Fitting a nanobody to a DUF4406 domain-containing protein

This site on a DUF4406 domain-containing protein mixes aspartates, an arginine and exposed loop backbone with greasy methionine, proline and aromatic side chains. A binder has to cover the nonpolar surface while giving new partners to any polar groups it takes away from water.

The target sequence: MSKTIFISQPMGGLSDEQVLQERTAAISKAKALLGEDVAPLETFFDDFGPAAKPLDYLARSIEFLAKADVAIFAPGWKNARGCRIEHQCAEDYGIPVMEV

The starting nanobody: EVQLVESGGGVVQPGRSLRLSCAASGFTFSDRTMHWVRQAPGKGLEWIGNINKEGSTDYNPSLKSLVTISRDDSTNTLYLQMNSLRAEDTAIYYCARPNLGGYGSDNPGPGSWYWGKGTLVTVSS

Residues are numbered sequentially along each chain, not by an antibody scheme, and all substitutions are in the binder. Every structure and outcome here was computed, and none was measured in a lab.

Round 1 combined Arg32Lys in CDR1 with Gly104Asn in CDR3 and scored level with the start. Lys32 did not keep arginine's salt bridge to target Asp16, while Asn104 reached target Met11, where glycine had only grazed target Ser61 and Glu86. Loss and gain may have cancelled, and neither substitution was kept.

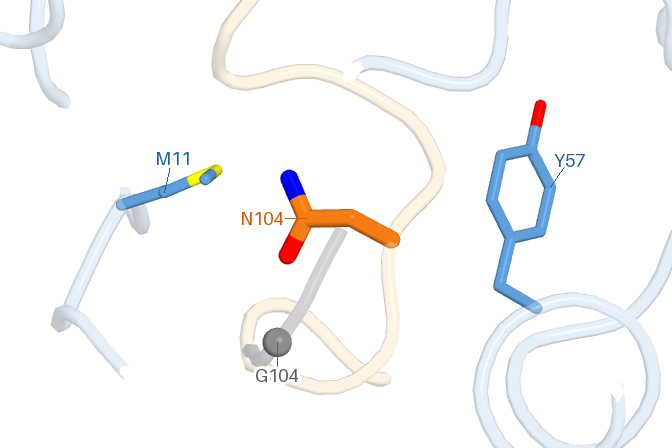
Gly104Asn near target Met11 and Tyr57, with the old binder overlaid on the new pose, the old residue gray, the new orange and the target's blue. Here and below, any dashes link polar atoms that lie close in one sampled model; the text goes by what most predictions agree on, which may be fewer bonds.

Round 2 tried His35Val in CDR1, which was predicted to destabilize the complex severely. Histidine had hydrogen-bonded to the backbone of target Asp46 and rested against Asp47. With valine, the binder could not be placed reliably, probably because a short, nonpolar side chain cannot supply that bond.

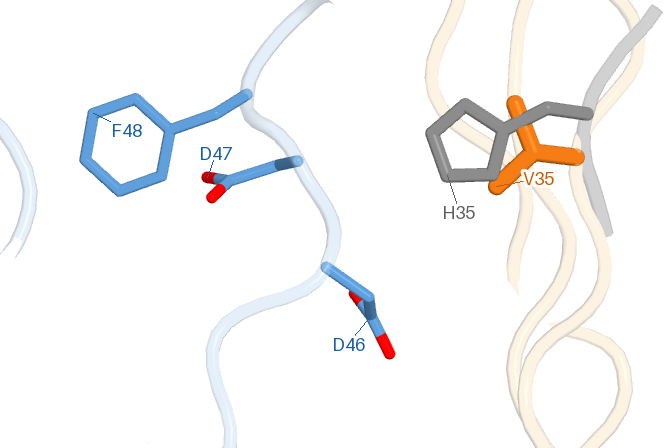
His35Val beside target Asp46, Asp47 and Phe48.

In round 3, Gly104Asp and Asn107Gln in CDR3 were predicted to be tolerated, without a gain, and were set aside. Asp104 met target Met11, but Gln107 only brushed target Pro54, whereas asparagine had lain against both Pro54 and Tyr57. This looked like an even trade.

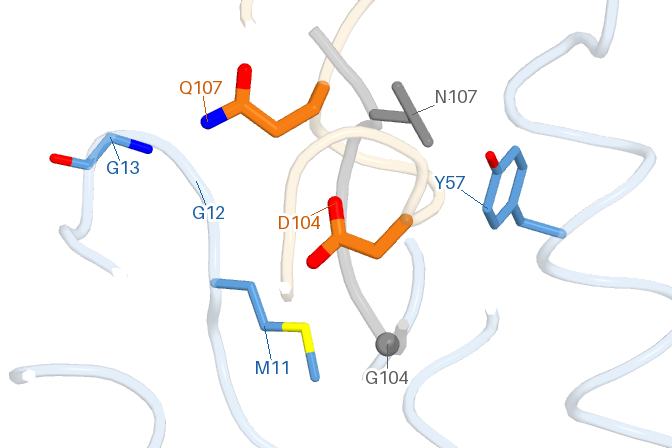
Gly104Asp and Asn107Gln near target Met11 and Tyr57, with the old binder overlaid on the new pose.

Round 4 paired Leu100Pro with Gly101Ser, both in CDR3, and scored below the start. Leu100 had nestled among target Asp16, Val19, Leu20 and Phe44, with a backbone hydrogen bond to Asp16. Proline, which has less reach and no backbone NH, lost the bond along with Val19 and Leu20, and the binder shifted. Ser101, like glycine, hardly met target Met11.

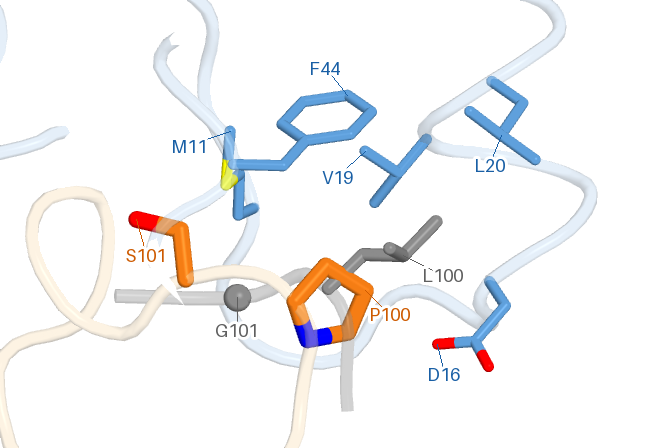
Leu100Pro and Gly101Ser among target Met11, Asp16, Val19, Leu20 and Phe44.

Round 5 brought Gly104Asn and Gly111Glu to CDR3, and the pair was predicted to stabilize the complex. Asn104 again lay against target Met11, while position 111 had no lasting contact before or after. Binder Tyr103 lost its hydrogen bond to the backbone of target Ile7, and binder Asn107 left target Pro54 and Tyr57, so the contacts do not readily explain the gain. Both substitutions were carried forward.

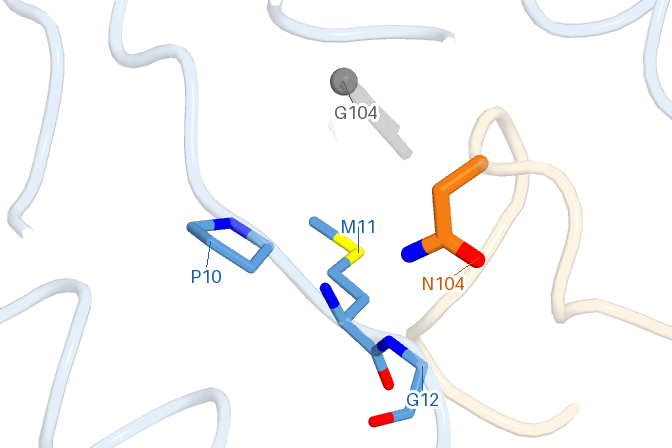
Gly104Asn by target Pro10, Met11 and Gly12, with the old binder overlaid on the new pose.

In round 6, Asn104Tyr with Pro110Glu scored below the best design so far. Tyr104 stayed on target Met11 and added hydrogen bonds to Ser61 and Glu86, but Glu110 gave up proline's contact with target Pro50, and the binder moved. Extra hydrogen bonds did not guarantee a better prediction.

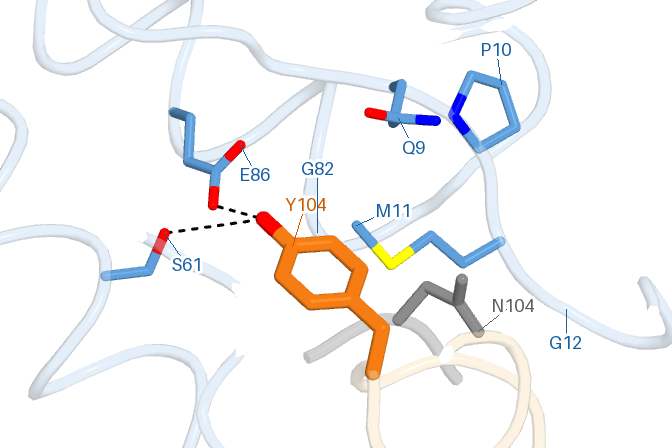
Asn104Tyr with target Met11, Ser61 and Glu86.

Round 7 tested Pro98Leu and Leu100Arg in CDR3, and the variant was predicted to bind much more weakly. Leu98 still touched target Asp46. Arg100 kept the backbone bond to target Asp16 but lost Val19 as the pose changed. A charged group may sit poorly in that largely greasy patch, though losing proline's stiffness could also have mattered.

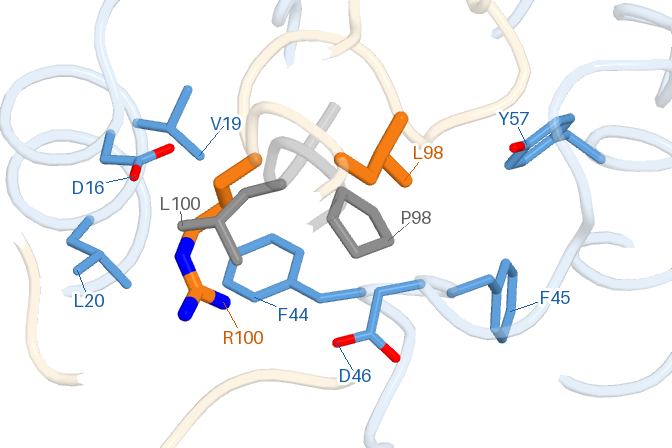
Leu100Arg and Pro98Leu near target Asp16, Val19, Leu20, Phe44 and Asp46.

Round 8, Gly101Met with Trp113Met, left the prediction about unchanged and was not adopted. Met101 made fuller contact with target Met11 than glycine had. Late in CDR3, Met113 touched only target Gly49, where tryptophan had also covered Pro50. Binder Trp115 picked up Pro50, perhaps compensating.

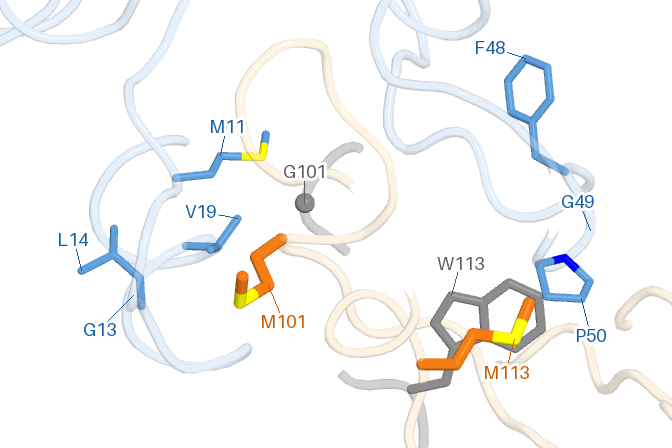
Trp113Met and Gly101Met with target Met11, Gly49 and Pro50.

In round 9, Gly101Ser and Asn104Glu were expected to hurt. Both new side chains leaned on target Met11, and binder Asp106 gained a salt bridge to target Arg81, while the binder's framework Val37 came off target Pro50. These contacts offer no clear reason for the decline.

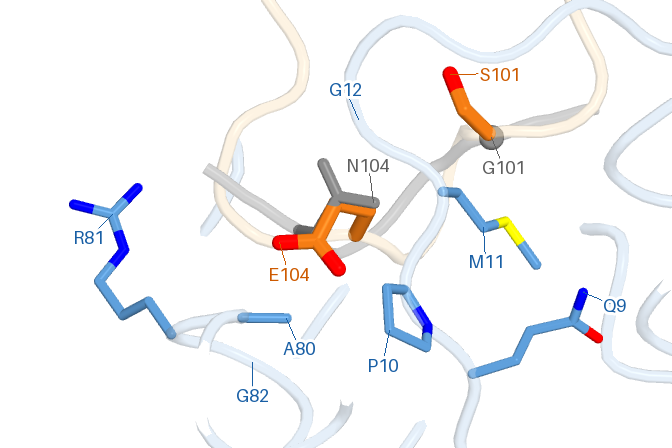
Asn104Glu and Gly101Ser near target Met11, Ala80, Arg81 and Gly82.

Round 10 made one CDR3 substitution, Tyr103Leu, which was predicted to be advantageous. Tyrosine had lain against target Met11, Tyr57, Ser61 and Gly82. In a shifted pose, leucine settled against target Phe44, Phe45, Asp46 and Tyr57, while binder Ser105 reached target Tyr57 and Leu58 and bonded through its backbone to Arg81. The smaller, nonpolar side chain probably fitted the aromatic cluster better and let the loop reseat. Leu103 was kept.

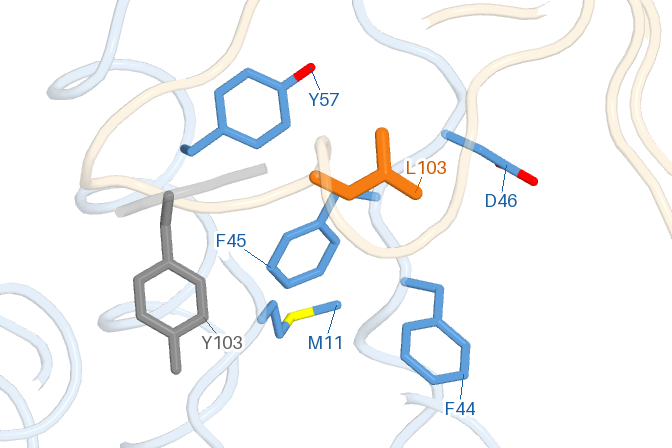
Tyr103Leu among target Phe44, Phe45, Asp46 and Tyr57, with the old binder overlaid on the new pose.

Round 11 combined Pro98Ser with Gly101Arg and scored far below the best design so far. Ser98 retained little of proline's contact with target Asp46. Arg101 hydrogen-bonded to the backbone of target Leu14, which glycine had only skimmed, but binder Leu103 and Asn104 lost target Asp46 and Met11, respectively. Added flexibility, added bulk or both may have unsettled CDR3.

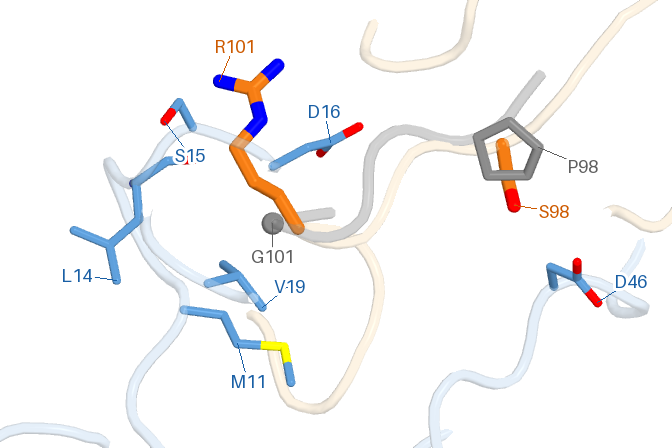
Gly101Arg and Pro98Ser near target Met11, Leu14 and Asp46.

In round 12, Asn50Gly in CDR2 and Asp106Glu in CDR3 were predicted to be very damaging. Glu106 preserved aspartate's hydrogen bonds to target Arg81 and Gly82, whereas Gly50 lost asparagine's bond to the backbone of target Asp47. That loss is a plausible cause, although neither substitution was tested alone.

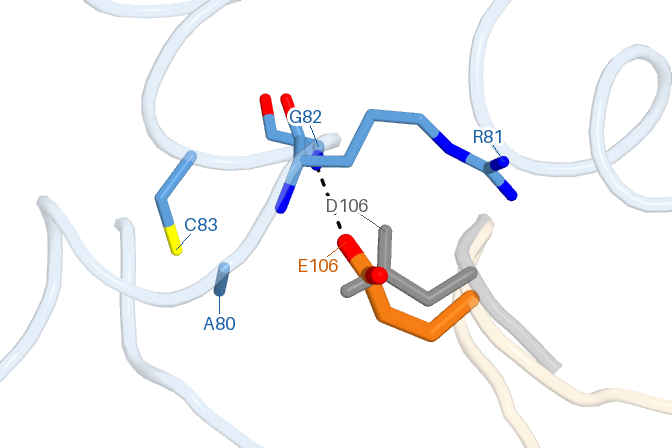
Asp106Glu beside target Ala80, Arg81, Gly82 and Cys83.

Round 13 joined His35Ala to Ser105Met and was predicted to destabilize the complex greatly. Alanine lost histidine's hold on target Asp46 and Asp47. Met105 touched target Pro54 and Arg81 but lacked the earlier backbone bond to Arg81. The binder also shifted, and its Leu103 left target Phe44 and Phe45, so several anchors seem to have suffered together.

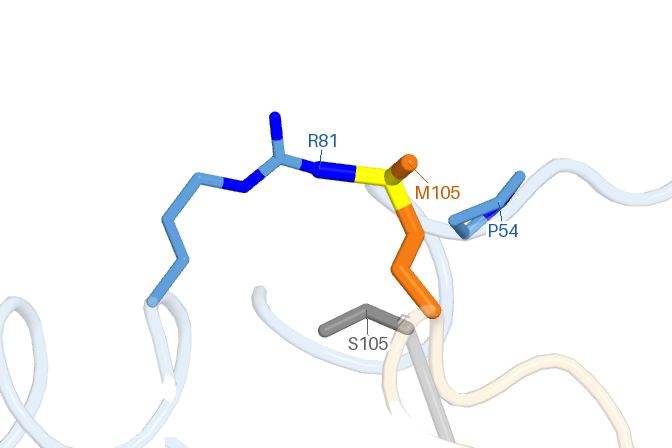
Ser105Met with target Pro54 and Arg81, with the old binder overlaid on the new pose.

Round 14 tried Gly101Ser alone, which scored about the same as the best design so far. Serine turned glycine's glancing contacts into packing against target Met11 and a hydrogen bond to the backbone of Leu14. The bond may only have repaid the cost of displacing water, and the substitution was not retained.

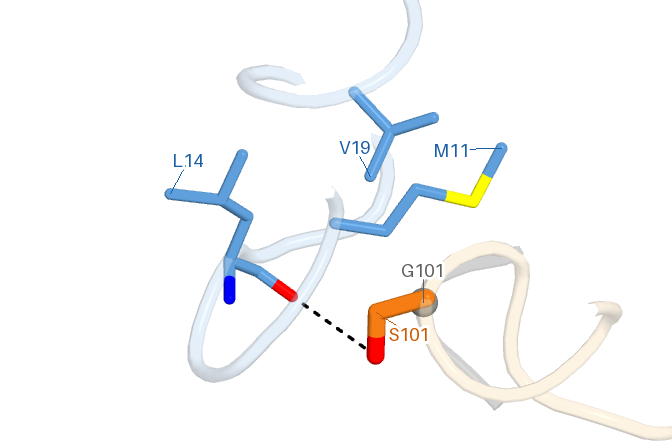
Gly101Ser beside target Met11, Leu14 and Val19.

In round 15, Asn99Tyr with Gly101Ser gave a design predicted to bind more tightly. Ser101 made the same contacts as it had alone, which points to Tyr99 as the difference, at least alongside serine. Yet tyrosine only grazed target Asp16, much as asparagine had, and binder Arg32 lost its salt bridge there, so the contacts leave the benefit unexplained. Both substitutions went forward.

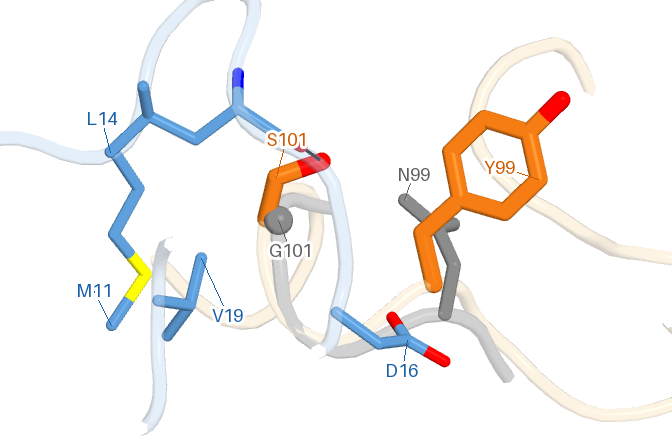
Gly101Ser and Asn99Tyr near target Met11, Leu14, Asp16 and Val19.

Round 16 paired Asn104Tyr with Tyr114Lys and was expected to hurt. Position 104 stayed against target Met11, while Lys114, at the end of CDR3, lost tyrosine's faint contact with target Asp16. Binder Pro98 also came away from target Asp46, suggesting a disturbance along the loop.

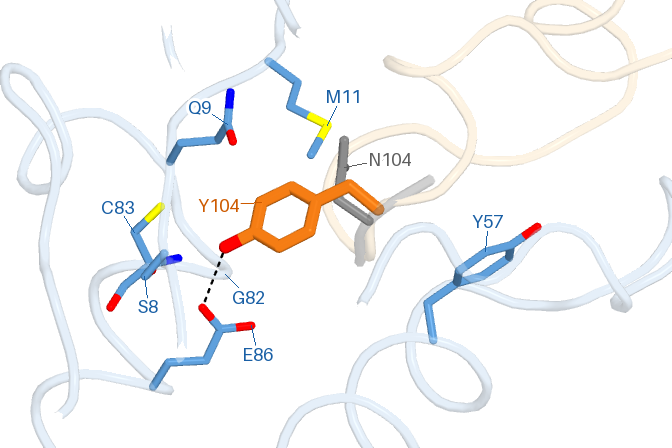
Asn104Tyr among target Met11, Tyr57, Gly82 and Glu86.

In round 17, Arg32Asn and Asn104Ser scored far below the best design so far. Beforehand, Arg32 had no stable partner and Asn104 rested on target Met11. The variant gave no dependable binding pose, so the drop cannot be traced to particular contacts.

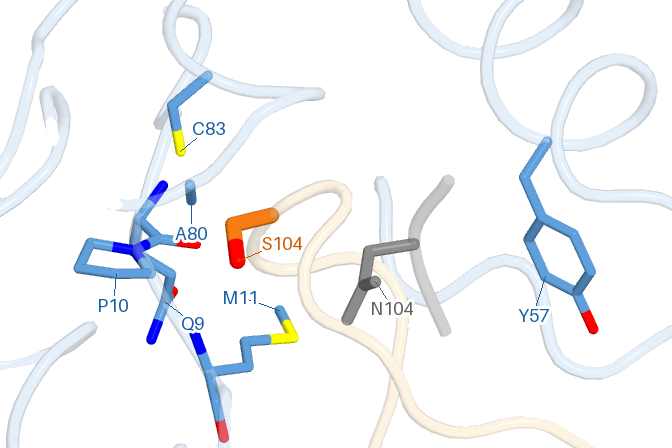
Asn104Ser near target Met11 and Tyr57, with the variant overlaid on the earlier design's pose.

Round 18 tested Tyr99Asp with Pro110Thr, which was predicted to be highly damaging. The contacts hardly changed: Asp99 still skimmed target Asp16, and Thr110 still met target Pro50. Repulsion between the aspartates or a looser loop without proline could be responsible.

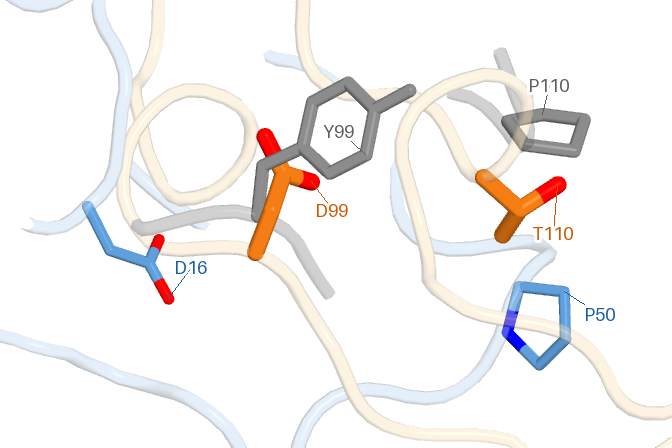
Pro110Thr and Tyr99Asp with target Pro50 and Asp16.

The best design overall came from round 15 and carried Asn99Tyr, Gly101Ser, Tyr103Leu, Gly104Asn and Gly111Glu. It scored far above the start, with a confidently predicted interface.

Its sequence: EVQLVESGGGVVQPGRSLRLSCAASGFTFSDRTMHWVRQAPGKGLEWIGNINKEGSTDYNPSLKSLVTISRDDSTNTLYLQMNSLRAEDTAIYYCARPYLSGLNSDNPGPESWYWGKGTLVTVSS

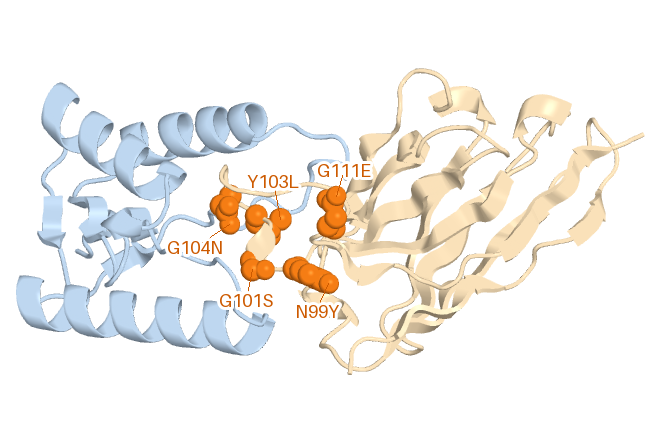
The whole final complex, with the target pale blue, the binder pale orange and side chains that differ from the start as orange spheres.

The predictions favor a binder that meets the target's loop backbone with polar side chains: His35 for target Asp46 and, less certainly, Asn50 for target Asp47. Binder Thr33 and Arg97 also engaged target Asp46 and Asp16, respectively, though neither was varied. For the greasy patches they favor medium-sized nonpolar residues, with Leu100 against target Val19, Leu20 and Phe44, and Leu103 rather than tyrosine in the aromatic cluster. The binder's Trp47, Pro110, Trp113 and Trp115 covered target Pro50, while its Ser105 and Asp106 held target Arg81.

Around those anchors, the predictions favor Tyr99 with Ser101, and Asn104 with Glu111. They argue most clearly against a small nonpolar residue in place of His35. On the weaker evidence of paired substitutions, they also disfavor replacing Pro98 or Pro110, and putting aspartate at 99, proline or arginine at 100, arginine at 101, or tyrosine, glutamate or serine at 104.